Swaps in a minibinder against Daphnia ribonuclease P protein subunit p25-like protein

The target is the ribonuclease P protein subunit p25-like protein from Daphnia, possibly a single domain of it: MENYVKGVNIDPEISLSELPFNYLPPGVVWMKVRPGSKMTNLIEYALKSMEECRSQVWTGVGPAIGKCISCVEIMKRKIPNLHQITKISYHKCEEYWNPKNNELDPIRIVRNIPVLHVLLSSDSLDSTVPGYQLSQPSQNINFRQVKKITTKRKLRNKRETSTP

The starting minibinder is: MDDDDFVKLSLVVTPSEIEGGEELYPVYFKFNDDDDIEIFRWTISLEQLEILIEFKSEYSKDSNSEKYKKLYEKVKKKKQ

In silico complex, binder last:
């Protein structure tokens, strides 16, 4: 991007009506995860919201997808028997770059950014929808137990994240 | 717990599962914790797996980048 400065970005917001789920109850809580979001704040809000609304959607765009997955898995540990439908798609964004001098033309760049949407519900969901799964109390793979047997005591080495 | 890279995608190439007449692929995640590995599984469609693999291949700049590119090509061929 030498000799160019960033111009207008056309990054349409994802609206609630664009969520790829056949049915969402009115007033469904929509958790939008950003790269700078504080996970503890998101989780606290989402847990409180589940007391009043039995369904919620988690969305992570691009670099926020990993954090979104982490939040969803934390919710599934705190609330048993959550139904889950996962949808992964692309979101189109446009970037315009303006030249620093008049000898160059503006540049338009189209980016397809991956988006994760996860519907979590305490109520049953349509299990025939692709991406459906049910969290279970014993969904663990024995990898953890096998690793623990072959590795030394490592729980005290667990890295603690400071409050962001 | 508030970590942008807290979950690392670990892809396991396994035979596809058939559920409701659709091919489903297990995708395994682990937390980014060197010594405490918690592995959880999501079951997703082929189209969703392709997007996830492509996303990972764009951001990996080590030997994992080549691994994800090869996996992407395998998944792409199966879709044909």
């Amino acid at each position: 991007m030498e000799n160019y400065v960033k111009g207008v970005n056309i990054d349409p917001e994802i609206s609630l009506s664009e969520l790829p789920f056949n049915y969402l109850p009115p007033g469904v809580v929509w958790m939008k995860v950003r790269p700078g979001s504080k996970m503890t704040n998101l989780i606290e809000y989402a847990l409180k919201s589940m007391e009043e609304c039995r369904s919620q959607v988690w969305t992570g765009v691009g670099p926020a997808i990993g954090k979104c997955i982490s939040c969803v898995e934390i919710m599934k540990r705190k609330i048993p028997n959550l139904h889950q439908i996962t949808k992964i798609s692309y979101h189109k964004c446009e970037e315009y770059w303006n030249p620093k001098n008049n000898e160059l033309d503006p540049i338009r760049i189209v980016r397809n950014i991956p988006v994760l949407h996860v519907l979590l519900s305490s109520d049953s969901l349509d299990s025939t929808v692709p991406g459906y799964q049910l969290s279970q109390p014993s969904q663990n793979i024995n990898f953890r137990q096998v690793k623990k047997i072959t590795t030394k005591r490592k729980l005290r080495n667990k890295r603690e994240t400071s409050t962001p | 717990m508030d970590d942008d890279d807290f979950v690392k995608l670990s892809l396991v190439v396994t035979p596809s599962e058939i559920e409701g007449g659709e091919e489903l692929y297990p995708v395994y995640f682990k937390f980014n914790d060197d010594d405490d590995i918690e592995i959880f599984r999501w079951t997703i469609s082929l189209e969703q797996l392709e997007i996830l693999i492509e996303f990972k291949s764009e951001y990996s700049k080590d030997s994992n980048s080549e691994k994800y590119k090869k996996l992407y090509e395998k998944v792409k061929k199966k879709k044909q």

All structures and binding effects here are computed predictions; none has been measured.

Is F29I+D33E predicted to be deleterious to binding? Yes, deleterious. The binder's strand residue F29 rests against target I69, while loop residue D33 has no lasting contact. The variant cannot be placed reliably, perhaps because isoleucine lacks the ring's reach. The starting design remains the parent, which only an improved variant replaces.

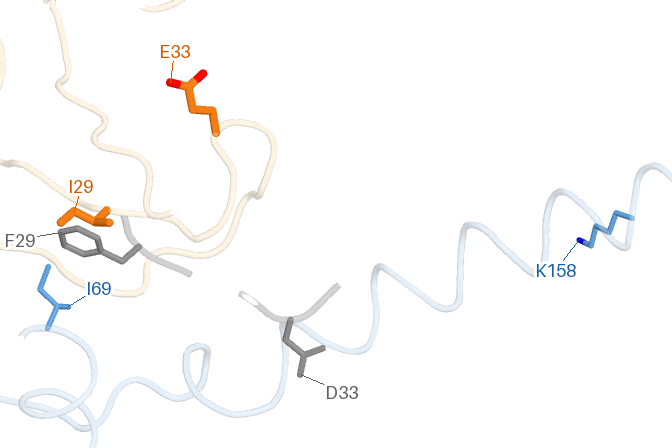
F29I+D33E near target I69 and K158, with old side chains gray, new ones orange and target residues blue. Here and below, any dashes link polar atoms that lie close in one sampled model; some don't hold up in repeat predictions, and the text doesn't count them.

Does F6L+L52F make the binder stick better in the model? No, it makes binding worse. In the binder's helices, L6 reaches target M39 and S70, where F6 had no steady partner, and F52 adds target I65 and I69 to the I88 that leucine touched. The binder shifts, and these extra contacts do not explain the decline.

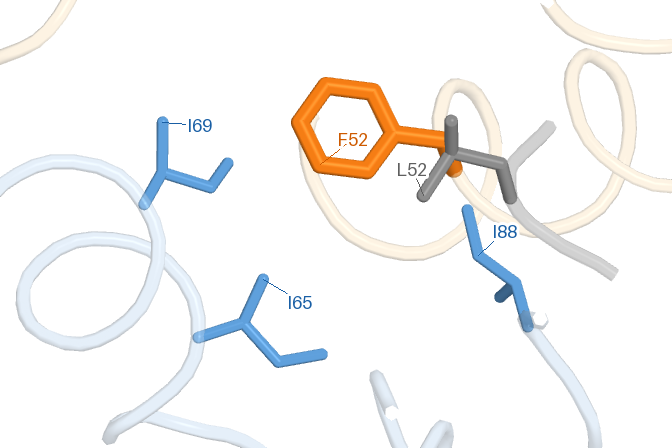
L52F beside target I65, I69 and I88.

Should D36T+E38R be considered a downgrade from the parent? Yes, a large predicted downgrade. Binder loop residue E38 forms a salt bridge with target R77, while D36 has no steady partner. The variant finds no dependable placement. Removing two negative charges and adding a positive one may suit this basic surface poorly.

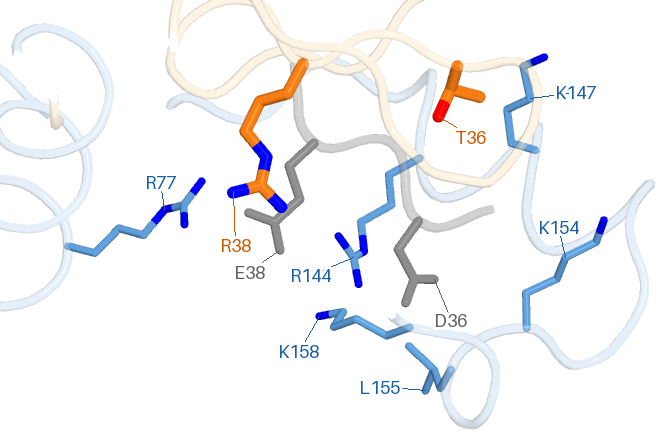
D36T+E38R laid onto the parent's pose, near target R77, R144 and K147.

Does F29W+F55E lose affinity for the target? Yes, predicted affinity is lost. The binder's F29 meets target I69, and its F55, in the second helix, lies against target G62 and P114. The variant's position is uncertain. Tryptophan may crowd the first site, or glutamate may be too polar for the second.

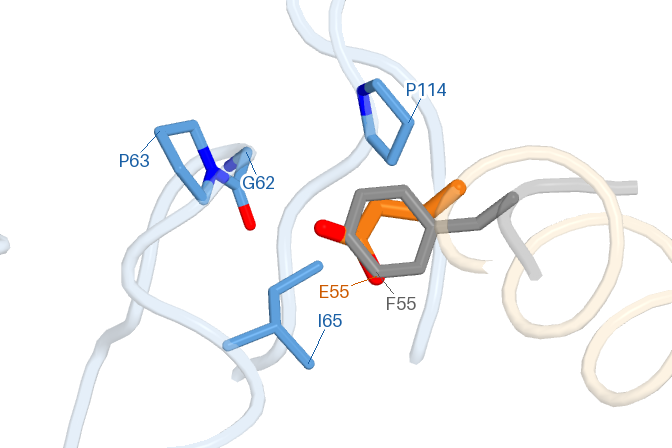
F55E near target G62, P63, I65 and P114.

Say we engineer T43N+F55Y into the binder. Gain, loss, or no real change? A predicted gain, making this the new parent. Binder Y55 keeps the ring's contacts, adds target I65 and hydrogen-bonds to the backbone of target G66. On the binder's strand, N43 only grazes target Q133, losing T43's backbone hydrogen bond. The binder shifts, bringing its Y59 against target G62 and I113. The new hydroxyl plausibly anchors the helix, though neither swap is tested alone.

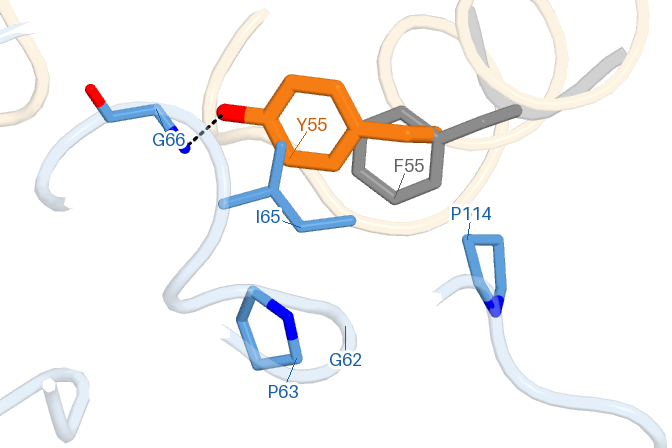
F55Y with target G62, I65, G66 and P114.

Is D3S+I37V deleterious to binding? No, it is predicted to be neutral, so the parent stays. In the binder's first helix, serine gives up D3's contact with target K38. In the loop, I37 touches target F143, whereas the shorter valine just brushes target I141. Neither original contact appears essential here.

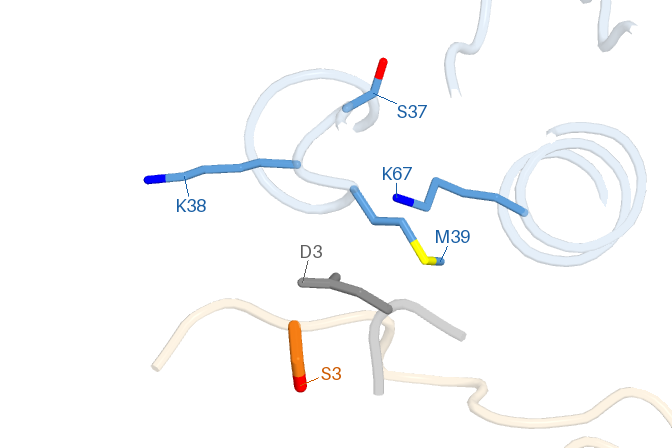
D3S near target S37, K38, M39 and K67.

Does F6L+Y55F make the binder stick better? No, modelled binding gets worse. Binder L6 keeps F6's contact with target M39 and adds K67. Binder F55 retains its nonpolar contacts but has no hydroxyl to bond with target G66, and the pose moves. That fits a useful role for tyrosine, but F6L has now appeared in two declines and may share the blame.

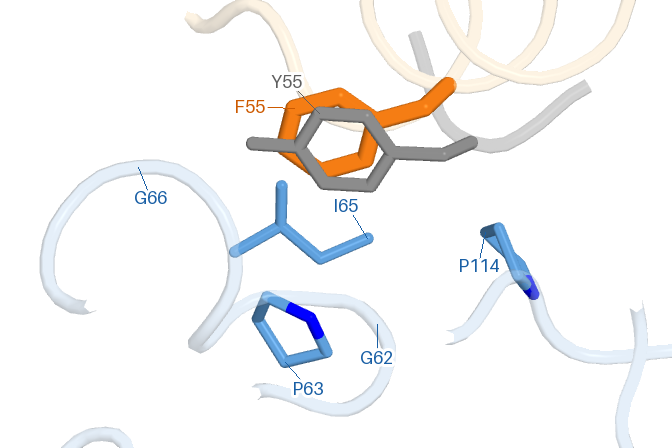
Y55F with target G62, I65, G66 and P114.

Is E38K+I39G a downgrade from the parent? No, essentially a lateral move in the prediction, and it is not kept. As the binder shifts, its residue 38 trades the salt bridge with target R77 for contact with N140. Binder G39 loses isoleucine's contact with target F143 but forms a backbone-to-backbone hydrogen bond with I141, which may compensate. A positive charge at 38 therefore cannot by itself account for the earlier D36T+E38R result.

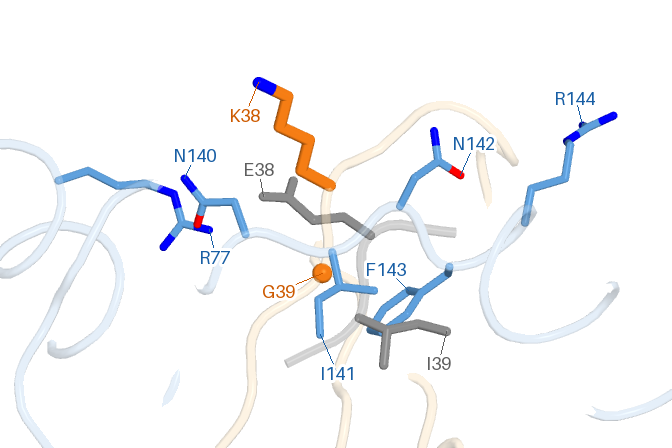
E38K+I39G near target R77, N140, I141 and F143.

Does I44V+L52W lose affinity? No, predicted affinity is preserved, and the parent stays. Binder strand residue 44 lets go of target I88, while W52 reaches target I69, I88 and L116, where this parent's leucine has no steady contact. The binder moves and its E54 loses a hydrogen bond to target Y90, so gains and losses may cancel.

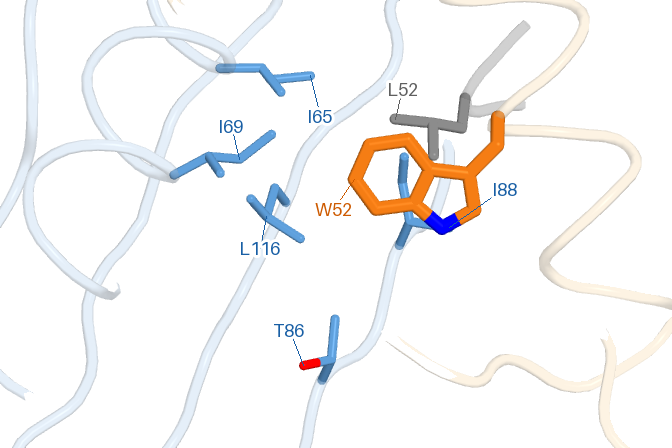
L52W among target I69, I88 and L116.

Say we introduce Y28M+W42Q. Gain, loss, or no real change? A large predicted loss. Both sit on binder strands: Y28 touches target I141, and W42 covers target I69, V72, T86, L116 and V118 while hydrogen-bonding to E73. The model cannot settle on a complex. Two aromatic rings disappear together, so their effects cannot be separated.

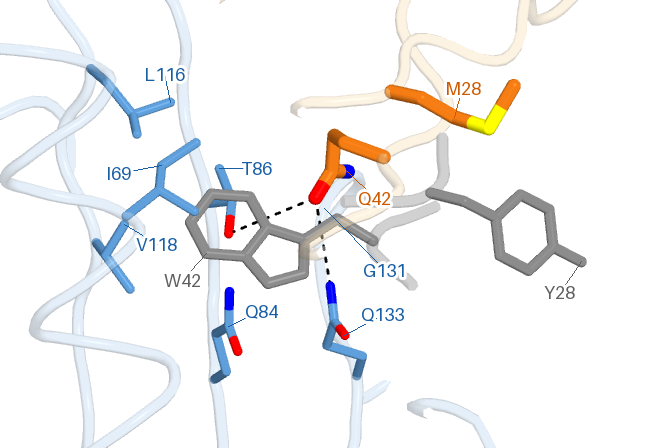
Y28M+W42Q near target I69, T86, L116 and V118.

Is I39S+Y59L deleterious to binding? Yes, it is predicted to be. Binder loop residue I39 touches target F143, and helix residue Y59 spans target G62, P63, I113 and P114. Neither replacement holds a contact, and the pose shifts. Leucine probably cannot reproduce the flat ring's fit against glycine and prolines, and serine lacks the backbone bond that G39 made.

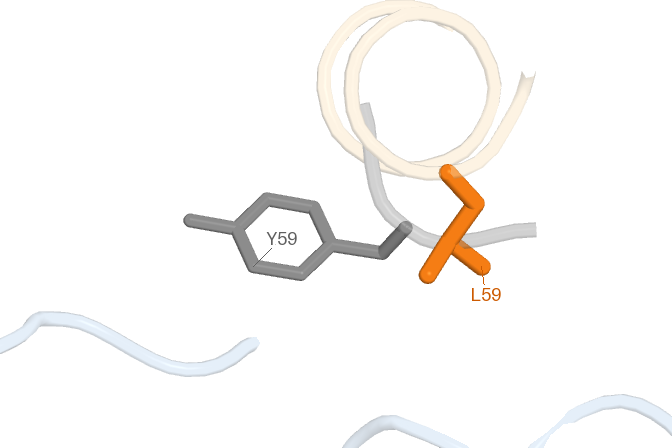
Y59L, with the old binder laid onto the new pose and no target residue close enough to draw.

Does D3W+D36T make the binder stick better? No, predicted binding is much worse. In this parent, binder D3 touches target K38 and binder D36 forms a salt bridge with target R144. The variant has no trustworthy placement. D36T features in two large losses, suggesting that this loop aspartate matters, though bulky W3 may also interfere.

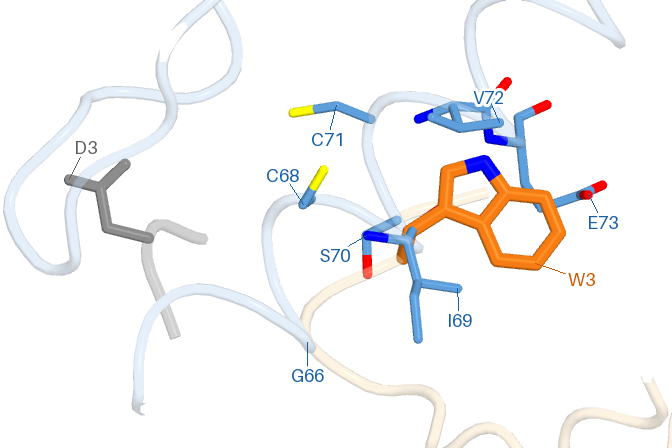
D3W laid onto the parent's pose, near target G66, I69, S70 and E73.

Should M1W+Y59V count as a downgrade? Yes, a predicted downgrade. The binder's terminal M1 only skims target M39 and I74, and tryptophan finds no partner. Binder V59 loses all of tyrosine's contacts, and nearby Y55 loses its bond to target G66. As with leucine, an aliphatic side chain at 59 seems unable to hold this end of the helix in place.

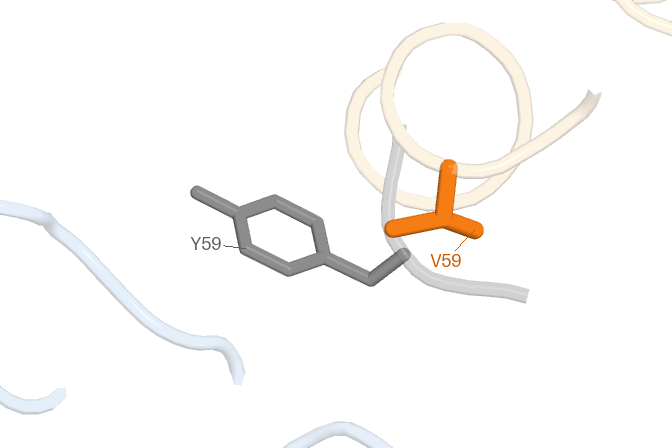
Y59V, with the old binder laid onto the new pose and no target residue near enough to show.

Does F31L+F40Y lose affinity? Yes, affinity is expected to fall. Binder strand residue F31 lies along target S70, I74 and R77, while the smaller leucine scarcely reaches S70. In the binder's loop, Y40 keeps target E73 and gains a hydrogen bond to R77 but leaves I69. The new bond apparently does not repay the lost nonpolar contact.

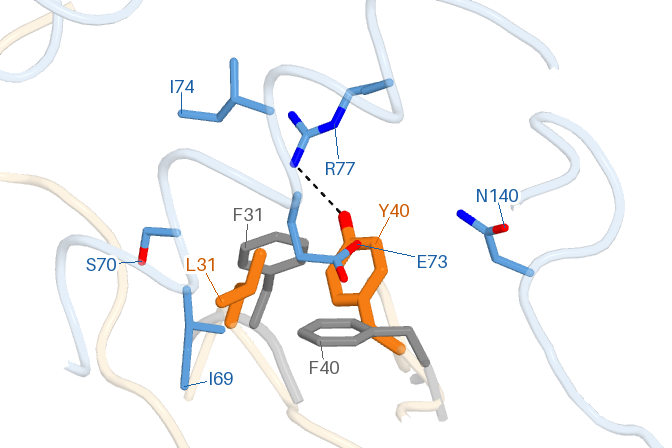
F31L+F40Y near target I69, S70, E73, I74 and R77.

Say we engineer N32E+W42Q into the binder. Gain, loss, or no real change? A large predicted gain, and this becomes the parent. Binder loop position 32 has no steady contact before or after. Binder Q42 gives up most of tryptophan's contacts but hydrogen-bonds to target T86. The binder repositions: its F40 takes over target T86, L116 and V118, its M1 and D3 engage target T40 and M39, and its E38 leaves target R77. This rearrangement may explain the gain, but W42Q fared badly alongside Y28M, so its effect seems to depend on context.

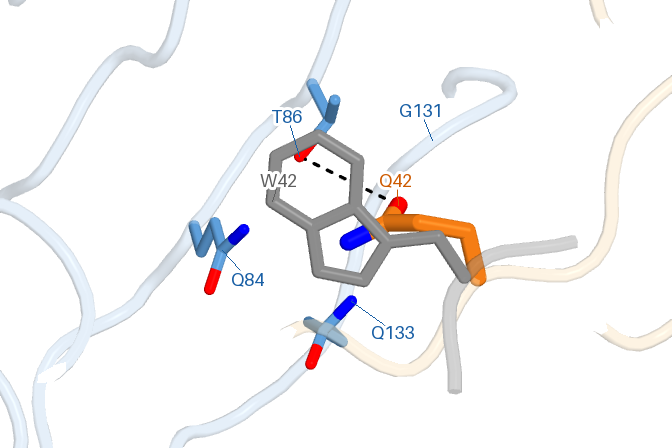
W42Q near target Q84, T86, G131 and Q133, with the old binder laid onto the new pose.

Is V12E+F40Y deleterious to binding? Yes, strongly so in the prediction. Binder strand residue V12 has no steady target contact, while binder F40 now nestles among target I69, E73, T86, L116 and V118. No reliable complex emerges. A hydroxyl may fit this largely nonpolar pocket poorly, or glutamate at 12 may disturb the binder's fold.

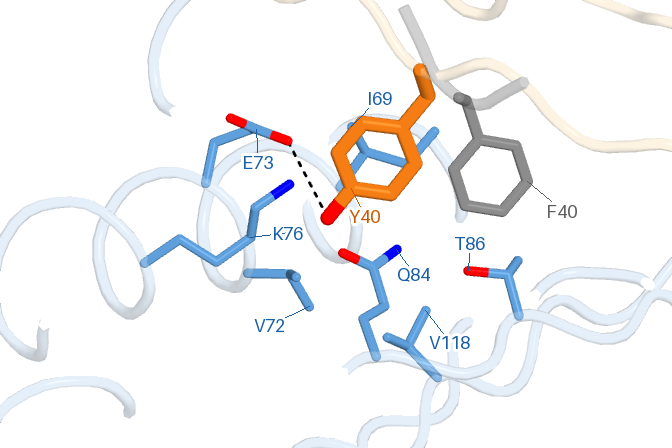
F40Y near target I69, V72, E73, T86 and V118.

The best design overall carries N32E+W42Q+T43N+F55Y and is predicted to bind far better than the start: MDDDDFVKLSLVVTPSEIEGGEELYPVYFKFEDDDDIEIFRQNISLEQLEILIEYKSEYSKDSNSEKYKKLYEKVKKKKQ

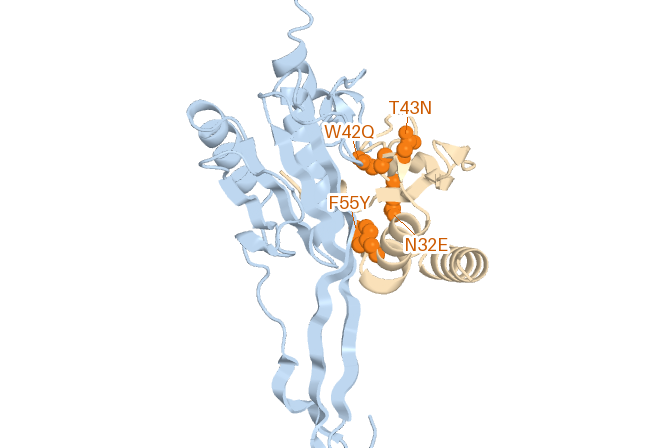
The whole final complex, with the target pale blue, the binder pale orange and the side chains that differ from the start as orange spheres.

What does this target want from a binder? The predictions favor aromatic rings on its nonpolar patches, supported by hydrogen bonds. Binder F40 fills the pocket around target I69, L116 and V118, with Q42 bonding to target T86 beside it. Along the binder's second helix, hydrophobic I51 and L52 cover target I88, E54 bonds to target Y90, and tyrosines at 55 and 59 cover target G62 and P114, with Y55 also bonding to the G66 backbone. Elsewhere, binder F6 meets target M39 and I74, binder F29 meets target I69, and acidic binder D3 pairs with target K67.

The predictions argue against aliphatic residues at binder 59, leucine at 6, tyrosine at 40, threonine at 36, and replacing F29 or Y55. Larger rings at 52 add contacts without a predicted benefit. Because every swap comes paired with another, these preferences remain inferences.